Client: The target is Profilin-P from Physarum polycephalum: SWQTYVDEQLVGTGQLDGAIIIGLDGNSWASKNLTLKAGEGQAIAALFKTPANVFASGITINGIKYMGIKGDSRSIYGKKGATGVATVITGQCILIGYYNEKQQPGNAALVVEKLADYLIENGY

The starting design is an antibody Fv, numbered sequentially along each chain: VH: QVQLVQSGAEVKKPGASVKVSCKASGYYVYYQAIHWVRQAPGQGLEWMGYIRPYNGITKYNEKFRGKATMTSDTSASTAYMELSSLRSDDTAVYYCARLADKSFAMEYWGQGTTVTVSS VL: DIVMTQSPSTLSASVGDRVTITCKASQDIDDDLAWYQQKPGKAPKLLISDADTLRSGVPSRFSGSGSGTEFTLTISSLQPDDFATYFCQQYYSLPWTFGQGTKLEIK

In silico complex, binder last:
Amino acid sequence: SWQTYVDEQLVGTGQLDGAIIIGLDGNSWASKNLTLKAGEGQAIAALFKTPANVFASGITINGIKYMGIKGDSRSIYGKKGATGVATVITGQCILIGYYNEKQQPGNAALVVEKLADYLIENGY
Amino acid sequence: QVQLVQSGAEVKKPGASVKVSCKASGYYVYYQAIHWVRQAPGQGLEWMGYIRPYNGITKYNEKFRGKATMTSDTSASTAYMELSSLRSDDTAVYYCARLADKSFAMEYWGQGTTVTVSS
Amino acid sequence: DIVMTQSPSTLSASVGDRVTITCKASQDIDDDLAWYQQKPGKAPKLLISDADTLRSGVPSRFSGSGSGTEFTLTISSLQPDDFATYFCQQYYSLPWTFGQGTKLEIK
């Protein structure tokens, strides 16, 4: 199930403190330890239509604005101090991982990217 | 509303080629893979592969490698599948499809394109 | 490739009957199985995903069950609209494969 992906392959790896999977319409499919405020899912989905905007506007998740550090057609990463978010789009959903100051940004991003690779390879 | 609209029926001779189109609408088509499925007369369904319109990346069922070529035109929101060196056993209905949200099952289907190969 | 085998190939039944169609996978596919309904001249319609999840808009008389290698589609009380061909499909591993189909006929 989609909750199993969040529980086991995202948060359960220990590399993410929270995660959420949203559809391209911005609605949540599954989450753990991370929620989106009204309109944030849609804004994230819209950001993938013009990813370079993340460098000007940042990416806002749970009311927290993260400075854009990567923005391309596949991935958008944001950072705030030692914490941050990694977001990766597939054909039908967006994977979002949050890491705290005790976690390594590179490992957090890899965990999100690996699940995205699996979904994409299988035609998602 | 997601819609997949395919090109019309084709009658071809052995050795010819045919190119079937699948125009997608009703949402942001850019990221979404289009799958192709064939159904020979009186037979079951066979998954042929998929293409992602935005970057042209394809995955083929090995059975159809060399027979089918999938391409796309992102500006026209259209996927294409070309069948080469047609034989009588390529006679079938060819469908395009998109997966359901939250599942790898195929929820949205084109109406099908009948390709008939006869001398 | 994972082989999906349906039984029976043809089933004759009357309105009101309880009908069961079986799909057997050549290896464990967890619950990565869909059921489709197809009427002549039409594209397949997705009925059930993940072995037992009824799709929105599909009548509740349809149900799916099973995991691993054996799966069933059940129609609890057959209606005139249900006479069609039914296919199972696995999406556990590529290439995705379908069963050969079960034609449900009125009799």

How does it sit?

Consultant: Every structure and outcome here is computed; none of these binders has been made or tested. CDR-H3 hydrogen-bonds to target Trp2, Gln92 and Tyr124, largely through its own backbone. CDR-H2 meets the target helix carrying Ile120 and Glu121, while CDR-H1 lies against target Lys49, Ile89 and Gly91.

Client: What about heavy Arg52Tyr with heavy Lys102Gly? The arginine rests on target Ile120 and bonds to its backbone. The lysine leans on target Trp2 and Trp29, its backbone bonding to Trp2 and Tyr124.

Consultant: That design ranks far lower than the start. No reliable pose emerges, so contacts cannot explain the drop, and neither mutation can be singled out.

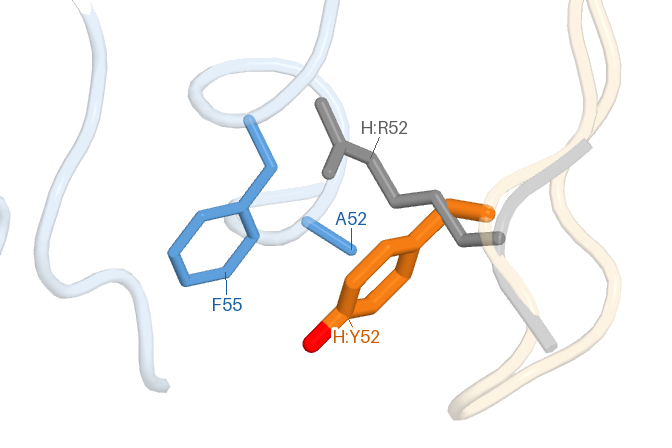
Heavy Arg52Tyr near target Ala52 and Phe55, with the old binder laid onto the new pose, the old side chain gray, the new one orange and target residues blue. Only one of the repeated predictions is pictured each time, with dashes for its possible hydrogen bonds; the text goes by what most predictions agree on, which may be fewer bonds.

Client: And heavy Tyr31Arg with heavy Arg52Glu, replacing that same arginine? The tyrosine bonds to the backbones of target Phe48 and Ser73 and touches Ile89 and Gly91.

Consultant: The pair is predicted to be neutral, so the start remains the working design. Heavy Arg31 keeps those contacts except Phe48 and adds target Leu24, while heavy Glu52 only grazes the target. The mutations could each be harmless, or could cancel out.

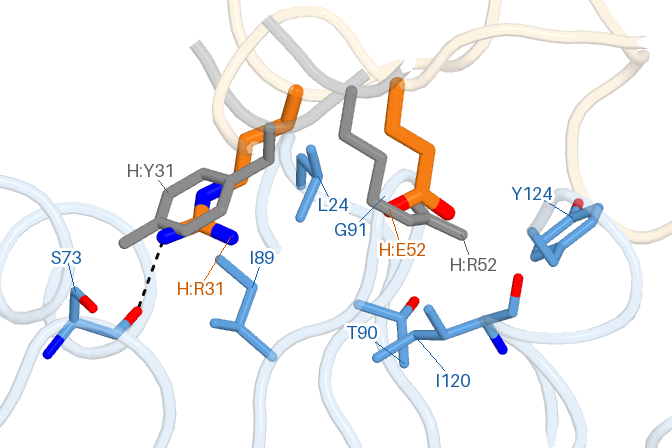
Heavy Tyr31Arg and Arg52Glu with target Leu24, Ser73, Ile89, Gly91 and Ile120.

Client: Suppose heavy Tyr31Arg comes with light Trp96Tyr, where the tryptophan just brushes target Asn122?

Consultant: Predicted affinity rises sharply, and both mutations enter the working design. Heavy Arg31 bonds to the backbone of target Ser73 and lies against Ile89 and Gly91. Light Tyr96 bonds to the backbone of target Asn122, presumably through its hydroxyl. This design alone cannot divide the credit.

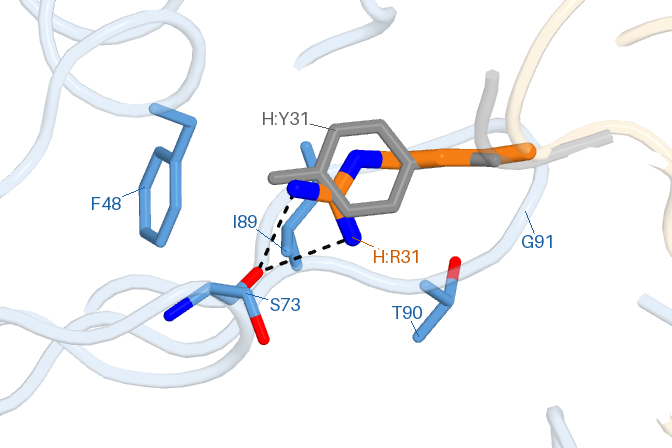
Heavy Tyr31Arg among target Phe48, Ser73, Ile89, Thr90 and Gly91.

Client: What does heavy Arg52His do? The arginine now touches target Ile120 and bonds to the backbones of Ile120 and Tyr124.

Consultant: It is predicted to improve binding and is carried forward. Histidine keeps the Ile120 contacts and settles against target Gly123 and Tyr124. A compact ring that can still donate a hydrogen bond probably suits this helix end.

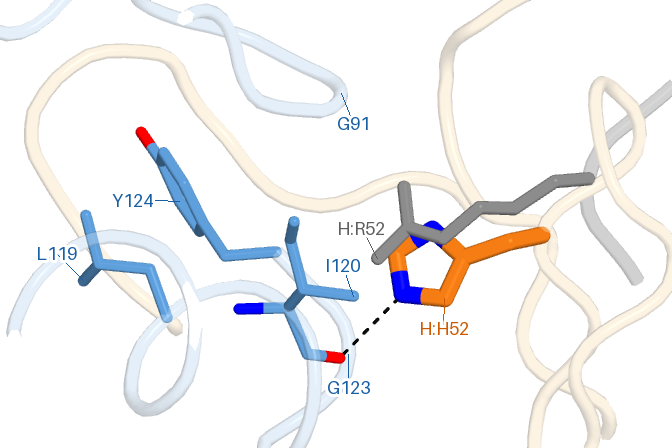
Heavy Arg52His beside target Ile120, Gly123 and Tyr124.

Client: Heavy Tyr54, in CDR-H2, has no consistent target contact. How does heavy Tyr54Leu fare?

Consultant: It ranks lower, so tyrosine stays. Leucine reaches target Thr90, but heavy Arg31, Gln32 and Tyr50 lose packing against target Gly91, Gln92 and Glu121, respectively. Despite some gains elsewhere, the loops may sit less well.

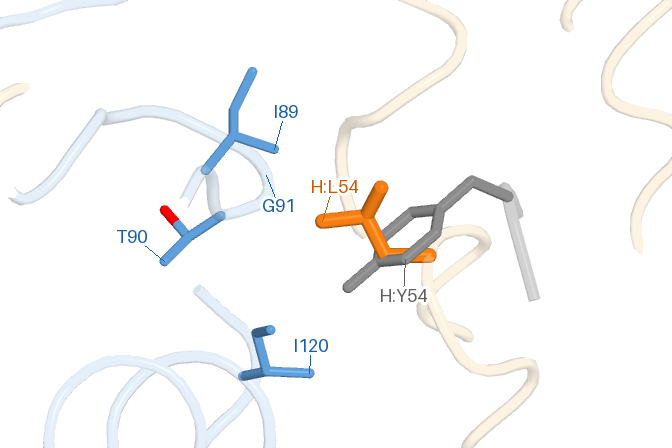
Heavy Tyr54Leu near target Ile89, Thr90 and Gly91, with the old binder overlaid on the new pose.

Client: And heavy Lys102Gly alone? Here the lysine lies on target Trp29, with its backbone bonded to Trp2 and Tyr124.

Consultant: It is predicted to destabilize the complex considerably. The backbone bonds survive, but the Trp29 contact disappears. Lysine's long hydrocarbon stem likely covers that aromatic ring, and glycine may also loosen CDR-H3.

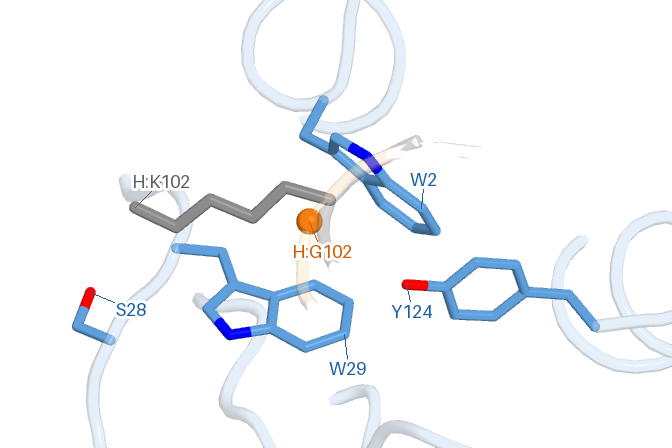
Heavy Lys102Gly with target Trp2, Ser28, Trp29 and Tyr124.

Client: What of heavy Arg31Trp, replacing the arginine that meets target Ser73, Ile89 and Gly91?

Consultant: Predicted affinity falls steeply. There is no dependable pose to read contacts from, though a bulky, rigid ring may not fit where flexible arginine does.

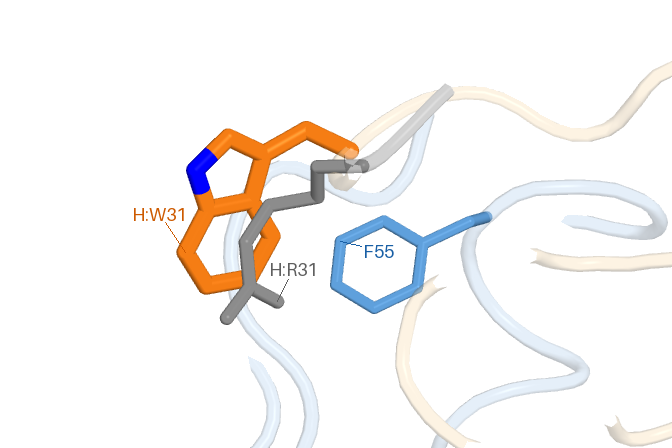
Heavy Arg31Trp near target Phe55, with the old binder overlaid on the new pose.

Client: How about heavy His35Tyr with heavy Lys102Ile? The histidine touches target Gly123 and bonds to its backbone, and the lysine covers target Trp29.

Consultant: Together they are predicted to be strongly deleterious. The binder's placement becomes uncertain, so the cause is unresolved. The larger tyrosine might crowd Gly123, or branched isoleucine might strain CDR-H3.

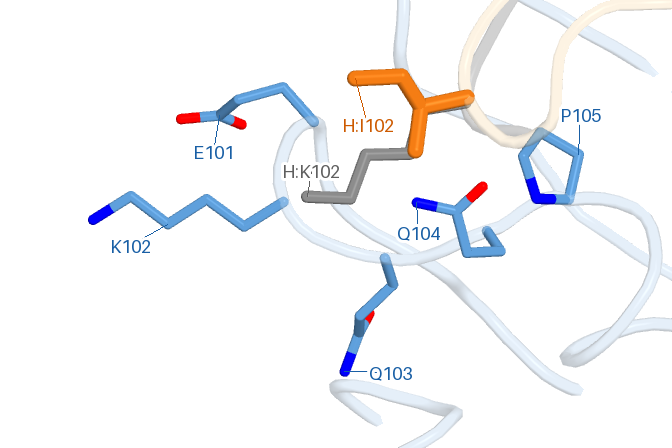
Heavy Lys102Ile near target Glu101 through Pro105, with the old binder overlaid on the new pose.

Client: Heavy Pro53 makes no lasting contact with the target. What happens with heavy Pro53Leu?

Consultant: The design ranks higher and becomes the working design. Leucine makes no lasting contact either. Elsewhere, heavy Ala33 meets target Gly123, and heavy Arg98 replaces heavy Gln32 against target Gln92. Removing proline's constraint may let CDR-H2 settle differently, but no direct contact explains the gain.

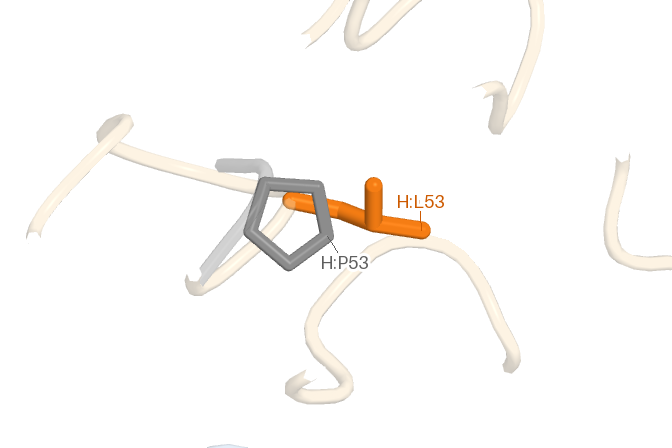
Heavy Pro53Leu, with no target residue close enough to be drawn.

Client: What about heavy Tyr28Asn with heavy Lys102Gly? The tyrosine lies across target Leu24, Asp25 and Lys49, and the lysine still covers target Trp29.

Consultant: The pair is predicted to impair binding. Heavy Asn28 bonds to target Lys49 and the Leu24 backbone, but heavy Gly102 again gives up Trp29. Glycine is the likelier cause, given its result alone.

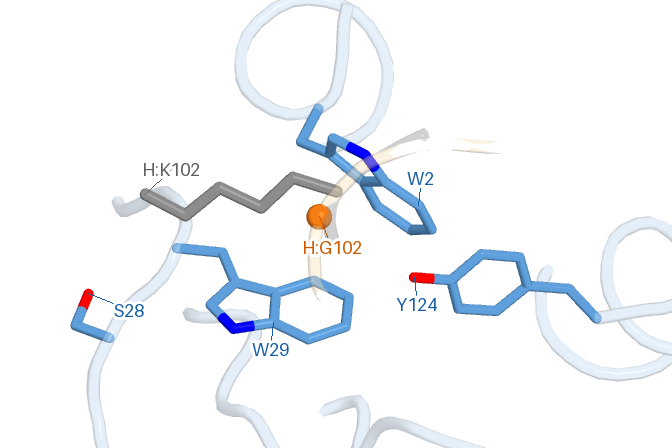
Heavy Lys102Gly beside target Trp2, Ser28, Trp29 and Tyr124.

Client: And heavy Tyr28Leu, at that same tyrosine, with heavy His52Glu? The histidine bonds to the backbone of target Ile120 and touches Ile120 and Gly123.

Consultant: That design ranks much lower. Heavy Leu28 keeps target Leu24 and Lys49 but loses Asp25. Heavy Glu52 still touches Ile120, without the hydrogen bond or the Gly123 contact. A carboxylate cannot donate to a backbone carbonyl, which may matter, although the earlier pair containing this glutamate comes out neutral.

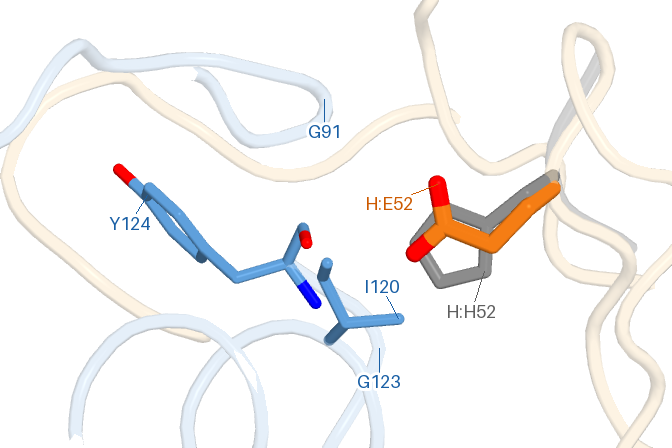
Heavy His52Glu with target Gly91, Ile120, Gly123 and Tyr124.

Client: What does heavy His35Leu do, where the histidine bonds to target Gly123?

Consultant: A large fall in affinity is predicted. Leucine makes no sustained target contact, and heavy Tyr50 loses its bond to the backbone of target Ile120. The target's backbone at Gly123 probably needs a polar partner of the right size.

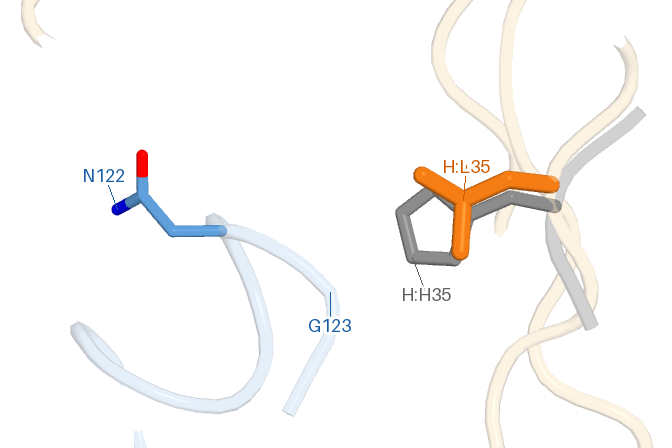
Heavy His35Leu beside target Asn122 and Gly123.

Client: How about heavy Tyr28Leu with heavy Thr58Lys? The tyrosine spans target Leu24, Asp25 and Lys49, while the threonine, in CDR-H2, has no regular target partner.

Consultant: Predicted affinity is about unchanged, and the working design stands. Heavy Leu28 keeps only Leu24, and heavy Lys58 finds no steady partner. Leucine thus seems tolerable at heavy 28, pointing to heavy His52Glu as the costlier half of that earlier pair.

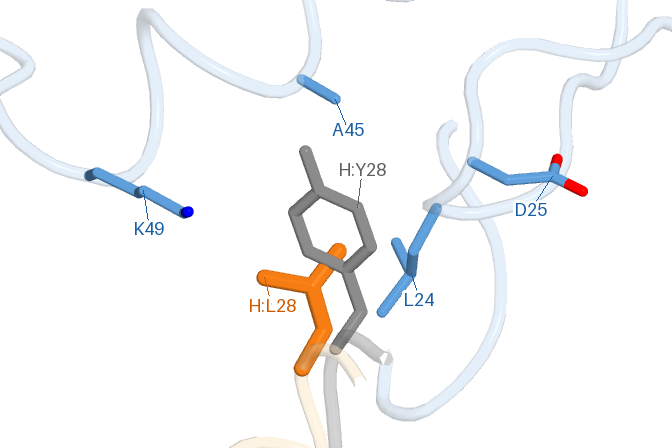
Heavy Tyr28Leu with target Leu24, Asp25, Ala45 and Lys49.

Client: And light Tyr96Trp, restoring the starting residue? The tyrosine bonds to the backbone of target Asn122.

Consultant: It is predicted to be neutral, so tyrosine stays. Tryptophan only skims Asn122, so the lost bond appears to matter little. This suggests that heavy Tyr31Arg supplies most of the gain in its pairing with light Trp96Tyr, and that heavy Arg52Glu offsets it when those two come together.

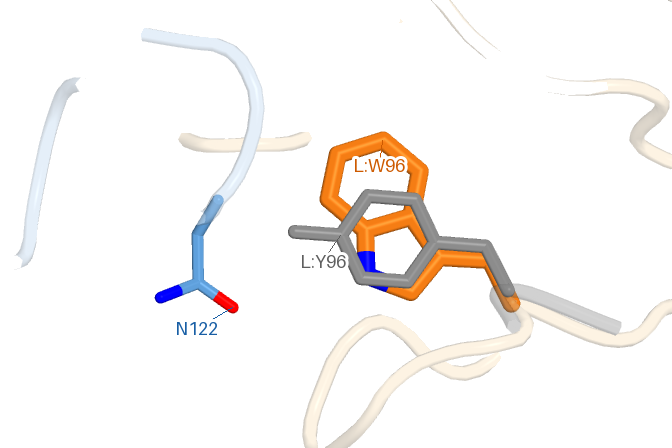
Light Tyr96Trp beside target Asn122.

Client: Which design is best overall?

Consultant: The one carrying heavy Tyr31Arg, Arg52His and Pro53Leu with light Trp96Tyr. It ranks far higher than the start, and its interface is predicted with confidence: VH: QVQLVQSGAEVKKPGASVKVSCKASGYYVYRQAIHWVRQAPGQGLEWMGYIHLYNGITKYNEKFRGKATMTSDTSASTAYMELSSLRSDDTAVYYCARLADKSFAMEYWGQGTTVTVSS VL: DIVMTQSPSTLSASVGDRVTITCKASQDIDDDLAWYQQKPGKAPKLLISDADTLRSGVPSRFSGSGSGTEFTLTISSLQPDDFATYFCQQYYSLPYTFGQGTKLEIK

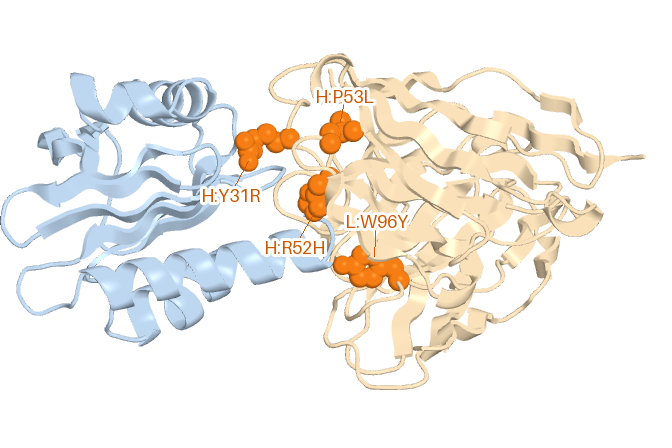
The whole final complex, with the target pale blue, the binder pale orange and side chains that differ from the start as orange spheres.

Client: So what does this target want from a binder?

Consultant: The predictions favor well-sized hydrogen-bond donors facing its exposed backbone: heavy Arg31 at target Ser73, heavy His35 at Gly123 and heavy His52 at Ile120. They also favor heavy Lys102 lying over target Trp29, and leucine over proline at heavy 53, probably for loop shape. Heavy Tyr50 and Phe104 engage the target's terminal helix, and heavy Leu99 through Asp101 hold target Gln92, though no mutation probes them. Heavy 28, heavy 58 and light 96 appear more forgiving.

On the heavy chain, the predictions argue against tryptophan at 31, leucine at 35 or 54, glycine at 102 and probably glutamate at 52. Tyrosine at 35 or 52 and isoleucine at 102 are suspect too, but appear only in paired mutations.